Mutating a nanobody against a cupin-like protein

The starting design was a 114-residue nanobody set against a largely helical patch of a cupin-like domain-containing protein from Neoptera. All structures and changes in binding described here came from computation, and none was measured.

Target: MPQQLLRLFRPPEDCDMCRGLRQVDRIANISPANFKKRYTYSGHPVVVTDAMRNWTAQHVFDFRFLKTLYQQLPQAQQSQGCQLIATNSGFANLGEVFNGSQRSNPEPWHIGWRNCDERAAAILHQHYGRPYFLPPSSGERPRLEWIYLGSSGYRETMHIDMVNRPSWQAQLKGSKRWFLHPPPECYYQCESLEVTVEPGEISLSYRTTETKTAGHLAPCVFMDVDSTYLPGRPGHGV

Starting nanobody: QVQLVESGGGLVQAGGSLRLSCAASGSTISDKALGWYRQAPGKQRELVAAISSEDSIGYADSVKGRFTLSRDNAKNTVYLQMNSLKPEDTAVYYCNVLPILLYWGQGTQVTVSS

Predicted complex (target, then binder):
Amino acid sequence: MPQQLLRLFRPPEDCDMCRGLRQVDRIANISPANFKKRYTYSGHPVVVTDAMRNWTAQHVFDFRFLKTLYQQLPQAQQSQGCQLIATNSGFANLGEVFNGSQRSNPEPWHIGWRNCDERAAAILHQHYGRPYFLPPSSGERPRLEWIYLGSSGYRETMHIDMVNRPSWQAQLKGSKRWFLHPPPECYYQCESLEVTVEPGEISLSYRTTETKTAGHLAPCVFMDVDSTYLPGRPGHGV
Amino acid sequence: QVQLVESGGGLVQAGGSLRLSCAASGSTISDKALGWYRQAPGKQRELVAAISSEDSIGYADSVKGRFTLSRDNAKNTVYLQMNSLKPEDTAVYYCNVLPILLYWGQGTQVTVSS
Repeated sequence: MPQQLLRLFRPPEDCDMCRGLRQVDRIANISPANFKKRYTYSGHPVVVTDAMRNWTAQHVFDFRFLKTLYQQLPQAQQSQGCQLIATNSGFANLGEVFNGSQRSNPEPWHIGWRNCDERAAAILHQHYGRPYFLPPSSGERPRLEWIYLGSSGYRETMHIDMVNRPSWQAQLKGSKRWFLHPPPECYYQCESLEVTVEPGEISLSYRTTETKTAGHLAPCVFMDVDSTYLPGRPGHGV
Repeated sequence: QVQLVESGGGLVQAGGSLRLSCAASGSTISDKALGWYRQAPGKQRELVAAISSEDSIGYADSVKGRFTLSRDNAKNTVYLQMNSLKPEDTAVYYCNVLPILLYWGQGTQVTVSS
């Protein structure tokens, strides 16, 4: 059934998921069992502040590193297999990002791409891995990662992500301020939340239960990884 | 075309120290990211420490607090100071530019006796 029709005919959300929340939790040193108990199914957003144990990506992944990587892998720059999101950037494809001139437009910009090249993925995975706080994986699935570069001052439009399960976003460089709003049926029962995610931190949220936007407080590098590490919410696919 | 040569390995008692060098020639490394890797017998090569082109430094958890990576642009060299060495640090140590797109060098053997 189309998701638009499901929204029209589904019952309103129970507001218990957001009732009483006054802040986004910021936690460190949490066991996988406690993380699963508190955050996997609750719908509560969270930032894990010590998330990048045994990672080097937060130090190494910058524009020069990514440019060098993709320039040596021309097939990875082909646009047919790799989606590009380029807002106010002046680039039409990933090849222009790494082989072309820097844009001169002073407006805030945002570039993201889904890595579609397995050799590039293997090199990237030398610098990051499974977050320590996630339960042991039940499968060794291929990772789908989005990599983003953004200027200071860029602001995403408020939106609801249309995914069935939570996703995690690793903040590698710069900081992002998130604004989270309750579902419309819960506006009078729940508060809007705000949190800043700093380099070295991983944020997790159920995207189907929150309207969100983000603003870049500095030039940013971050990754968004498919929620294949966490089970989806039963019976709800917005 | 940059070439990297590792040196400074040797035999040391547990608790001791060594300083490894990664000397570059053929190109400057001041604008490059570099990493130190190690490979113990029968194991895969693993990243130990990395330095970005802007001198941001990361370490594997197994060596954090004991190893210190530094760069000397005047000597075109990157160093790995290894303190409080343990037998499990025994390996051949390699350096390379990041991302890894060069052939591996000979490496330098580090052996830590118990």

Residues are numbered sequentially along each chain, without an antibody numbering scheme. The nanobody's CDR3 lay against target F65, T68, L69, Q72 and H127, while CDR2 met target T56 and H59. The framework joined in: nanobody Y37 hydrogen-bonded to target Q126, L47 rested on target T56, and D61 engaged target R53 and N54. Each step mutated the working design, meaning the best nanobody so far, and was judged against it.

The first step was P99->Q + L101->T in CDR3, where the proline had rested on target F65, T68 and L69 and the leucine on target Q72. Against the working design, predicted binding was far weaker. Q99 kept the proline's partners and added a backbone hydrogen bond to Q72, but T101 only grazed the target and nanobody L98 left F65. Reduced nonpolar packing may have been the cost, though neither mutation was tested alone.

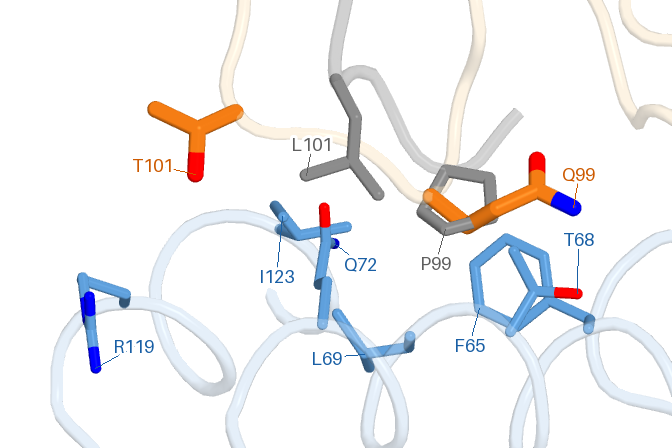
P99->Q + L101->T beside target F65, T68, L69 and Q72, with old side chains gray, new ones orange and target residues blue. Each close-up shows one of several predicted models, with close polar atoms joined by dashes; the text follows the consensus of the predictions, so the two can differ.

Next, P99->D alone replaced the same proline on target F65, T68 and L69. The predicted consequence was greatly weakened binding. No reliable bound arrangement emerged. A carboxylate gives up favorable contact with water when buried, and this mostly nonpolar spot probably offered little in return.

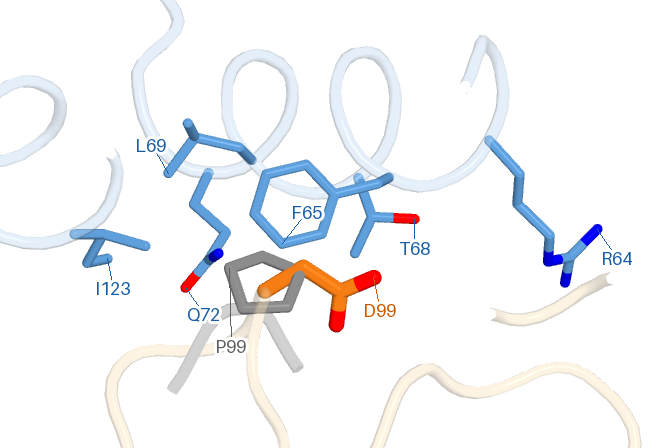
P99->D with target F65, T68 and L69.

Step three combined S53->T + L98->Y. The CDR2 serine had brushed target D62 and R64, and the CDR3 leucine had lain against target F65 and H127. As a result of the pair, much of the predicted affinity was lost. The complex could not be modelled with confidence, so crowding by the larger tyrosine was only a guess, and the threonine could also have been responsible.

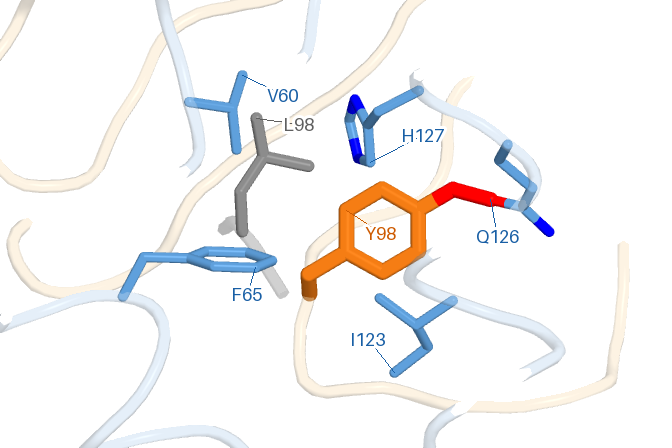
L98->Y among target V60, F65, Q126 and H127.

S52->A removed the hydroxyl from a CDR2 serine that had made only faint contact with target H59, V60 and D62. The predicted outcome was a large loss. The nanobody found no dependable placement, which such light contacts did not explain. The hydroxyl may have helped shape the loop.

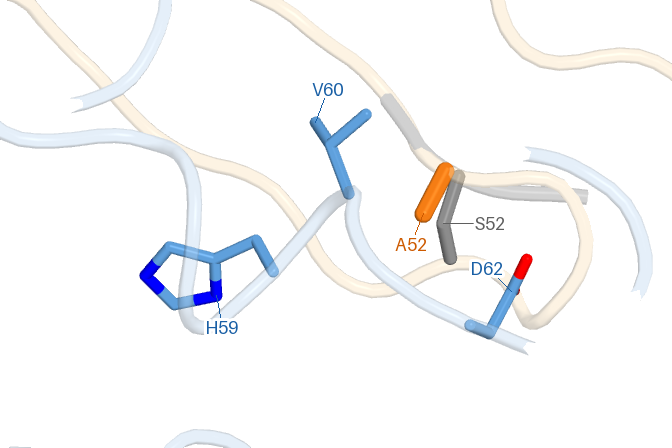
S52->A overlaid on the working design's pose, near target H59, V60 and D62.

In G58->H + L98->F, the CDR2 glycine had skimmed target T56 and H59, while the leucine had sat on target F65 and H127. Compared with the working design, this variant was predicted to bind more weakly. F98 retained the leucine's partners, and H58 packed against and hydrogen-bonded to target H59. However, the nanobody shifted, losing its hydrogen bonds from Y37 to target Q126 and from S56 to H59, along with the packing of A50 on target T56. The added bulk apparently bought new contacts at the expense of established ones.

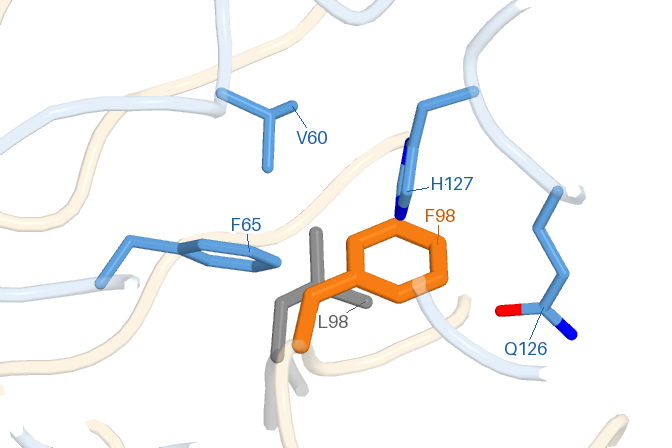
L98->F among target V60, F65, Q126 and H127.

S56->L changed the CDR2 serine that had packed against target H59 and hydrogen-bonded to it. The consequence was a severe weakening of computed binding. There was no trustworthy complex to inspect, but a leucine side chain cannot form hydrogen bonds and probably suited this polar spot poorly.

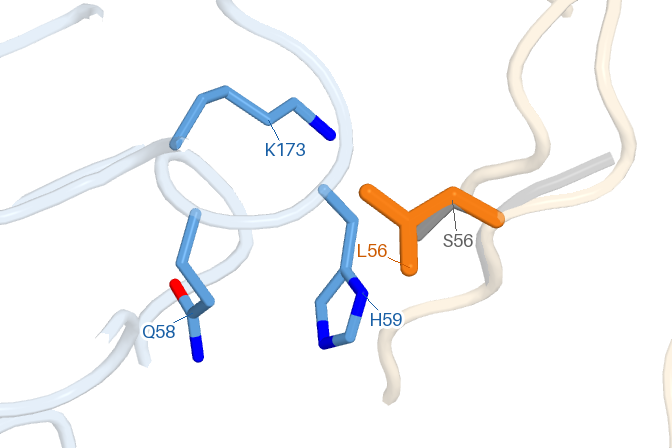
S56->L overlaid on the working design's pose, near target Q58, H59 and K173.

S56->G then stripped the side chain from that same partner of target H59. Predicted affinity fell steeply as a result. The glycine scarcely reached H59, and nanobody E54 now lay near the like-charged target D62. Since both a larger nonpolar residue and a smaller one had fared badly, the serine's hydrogen bond seemed to matter.

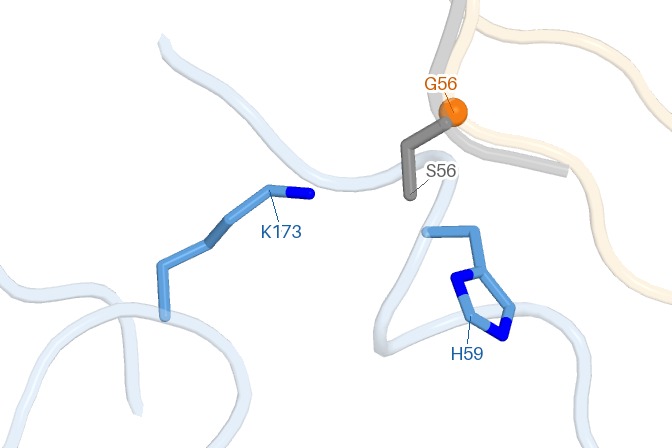
S56->G beside target H59 and K173.

Step eight paired A33->Y + S56->D. The CDR1 alanine had made no lasting contact with the target, and the serine was again the one bonded to target H59. With the working design as the reference, the predicted outcome was a gain. Y33 spread across target V60, D62, R64 and F65, hydrogen-bonding to D62 and to the backbone of F65. D56 kept the serine's interactions with H59 and added a salt bridge to target K173. In CDR3, I100 gained packing on target Q72 and L73, while L98 left F65 and L101 left Q72. Filling a vacant space and pairing opposite charges could both have helped, and their shares could not be separated. Both mutations entered the working design.

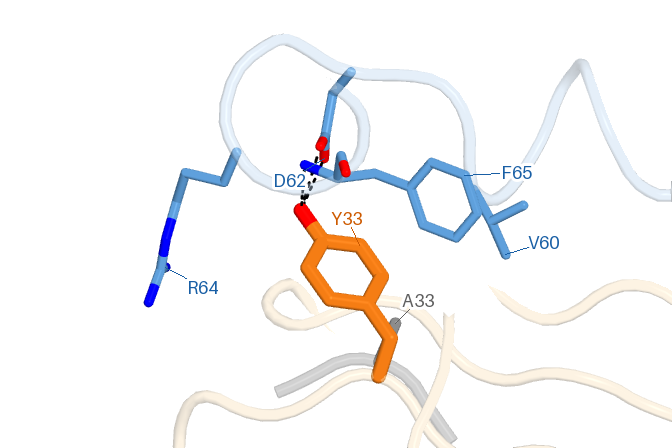
A33->Y against target V60, D62, R64 and F65.

I100->D altered a CDR3 isoleucine that had nestled among target L69, Q72, L73 and I123. Against the updated working design, modelled binding was much weaker. The aspartate held no persistent contact with the target. Two leucines and an isoleucine make a greasy surface, which a short charged side chain would be expected to avoid in favor of water.

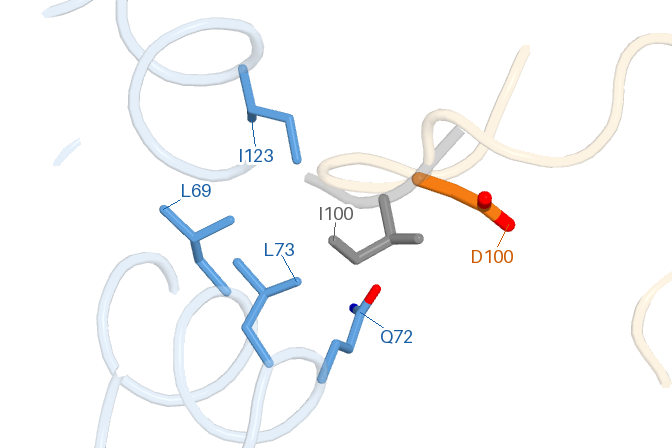
I100->D with target L69, Q72, L73 and I123.

D56->S + L98->P restored the original serine in place of the aspartate that had engaged target H59 and K173, and replaced a leucine resting on target H127. The predicted consequence was sharply weakened binding. No convincing complex formed. Serine could not keep the salt bridge and proline may have distorted CDR3, so the result did not isolate the value of D56.

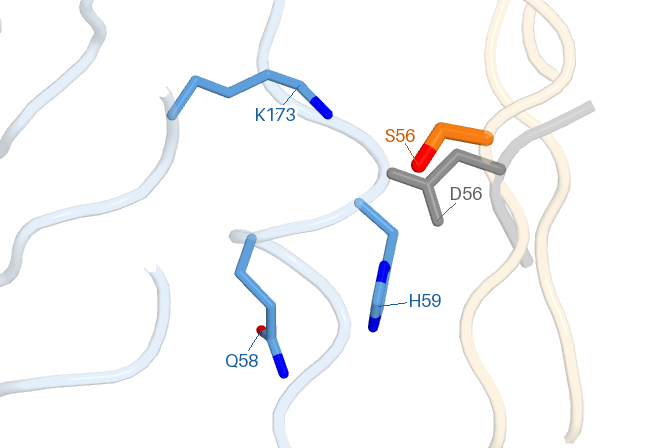
D56->S near target Q58, H59 and K173.

The next step was D31->E + P99->K. In CDR1, the aspartate had formed a salt bridge and a backbone hydrogen bond with target R64, while the proline still lay on target F65, T68 and L69. With these mutations, predicted affinity dropped a long way. The nanobody's position was left uncertain. Lysine may have suffered the same burial penalty proposed for aspartate at 99, although the longer acid at 31 could also have contributed.

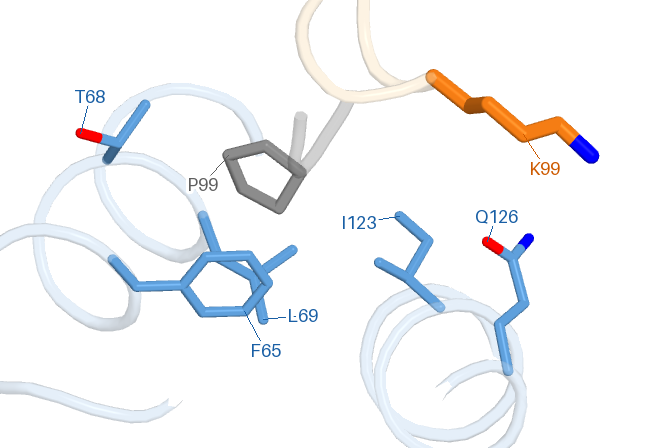
P99->K overlaid on the working design's pose, near target F65, T68 and L69.

S53->D changed a CDR2 serine that by now hydrogen-bonded to target R64. The predicted outcome, relative to the working design, was a wash. D53 packed against R64 and formed a salt bridge with it, but also sat close to the negative target D62. Attraction and repulsion plausibly cancelled, and the mutation was not carried forward.

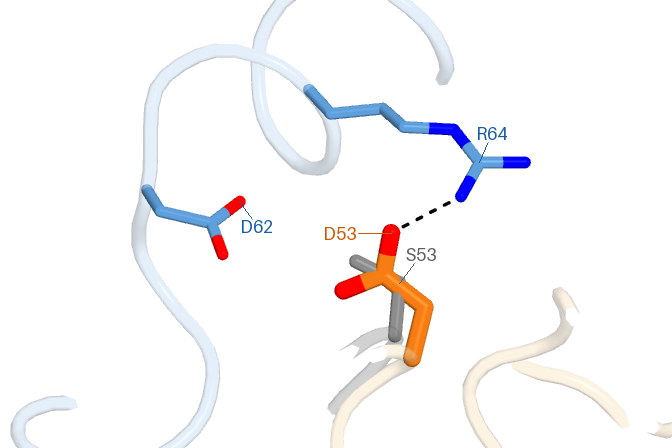
S53->D beside target D62 and R64.

D56->E + P99->A lengthened the acid that had met target H59 and K173 and trimmed the residue on target F65, T68 and L69. Set against the working design, the variant was predicted to be far weaker. E56 kept the salt bridge but lost the hydrogen bond to H59, as did the backbone of nanobody I57. A99 touched F65 and T68 and made a backbone hydrogen bond to target Q72, but missed L69. Glutamate may have been too long to serve both partners, or alanine too small to pack well.

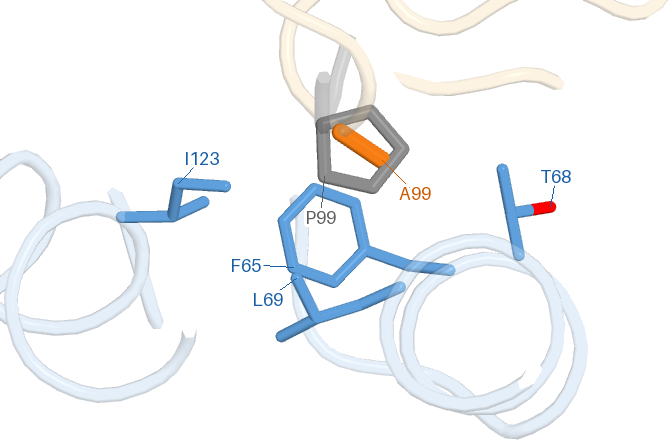
P99->A with target F65, T68, L69 and I123.

In Y33->V + G58->R, the tyrosine had covered target V60, D62, R64 and F65, and the glycine had lain lightly by target T56 and H59. The consequence was a major weakening of predicted binding. No credible placement was found. Valine lacks the tyrosine's reach and hydroxyl, while arginine needs far more room than glycine, and either could have been enough.

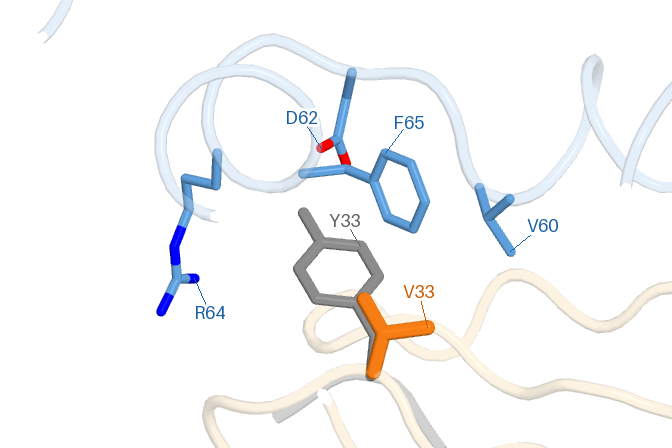
Y33->V overlaid on the working design's pose, near target V60, D62, R64 and F65.

G58->H was then tried by itself, replacing the glycine that had grazed target T56 and H59. As a result, predicted affinity was greatly reduced. Unlike the earlier variant containing H58, this one had no well-defined complex. Every variant with a large residue here had lost ground, suggesting that the position had little room or needed glycine's backbone freedom.

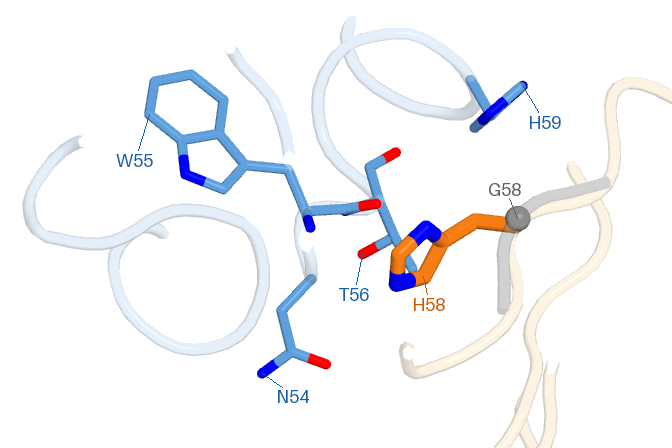
G58->H overlaid on the working design's pose, near target N54, W55, T56 and H59.

P99->T returned to the proline on target F65, T68 and L69. Measured against the working design's prediction, the computed outcome was a gain. T99 packed on F65 and T68, let go of L69, and made a backbone hydrogen bond to target Q72. Nanobody L98 picked up target V60 and L101 picked up target I123, although several contacts elsewhere lapsed. The Q72 bond was no guarantee of improvement, since the weaker glutamine and alanine variants had it too, each alongside another mutation. Threonine's compact, branched, uncharged side chain may have fitted the site while letting CDR3 resettle. The mutation was kept.

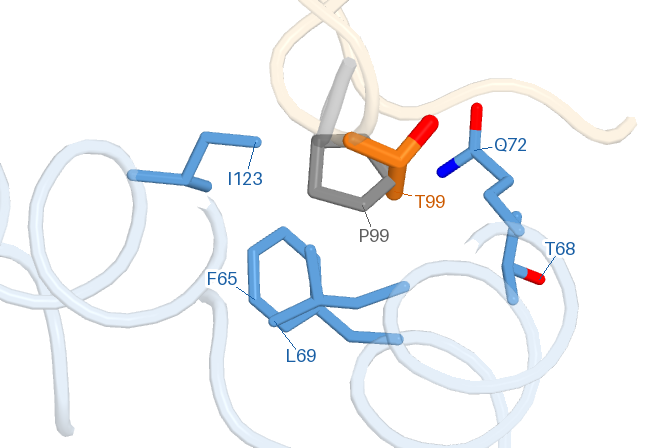
P99->T with target F65, T68, L69, Q72 and I123.

The best design overall carried A33->Y + S56->D + P99->T. It was predicted to bind far better than the start, with a confidently modelled interface.

Final nanobody: QVQLVESGGGLVQAGGSLRLSCAASGSTISDKYLGWYRQAPGKQRELVAAISSEDDIGYADSVKGRFTLSRDNAKNTVYLQMNSLKPEDTAVYYCNVLTILLYWGQGTQVTVSS

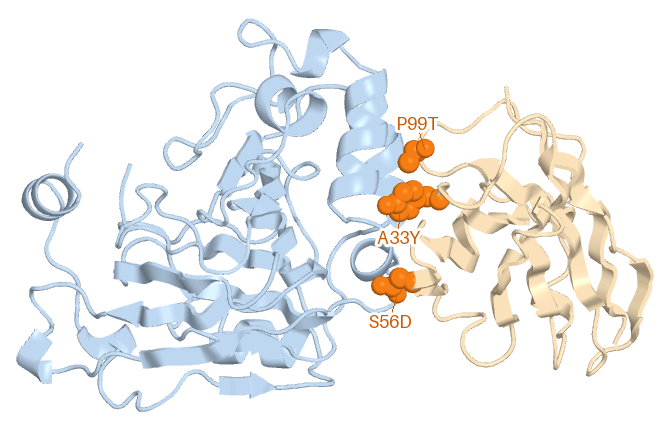
The final complex, with the target pale blue, the nanobody pale orange and side chains that differ from the start as orange spheres.

For this target, the predictions favor a tyrosine at nanobody position 33 over target D62, R64 and F65, together with an aspartate at 56 that reaches both target H59 and K173. In CDR3 they favor threonine at 99 against target F65 and T68, flanked by the nonpolar L98, I100 and L101 along the surface formed by target V60, Q72, I123 and H127. Nanobody Y37, L47, A50, I57 and D61, none of them mutated, supply the supporting contacts with target Q126, T56, H59, R53 and N54. The predictions favor keeping serine at 52 and glycine at 58, and show no benefit from an acid at 53. They argue against charge at 99 or 100, against giving up the hydrogen bond at 56 and, more tentatively because those mutations came in pairs, against aromatic residues or proline at 98.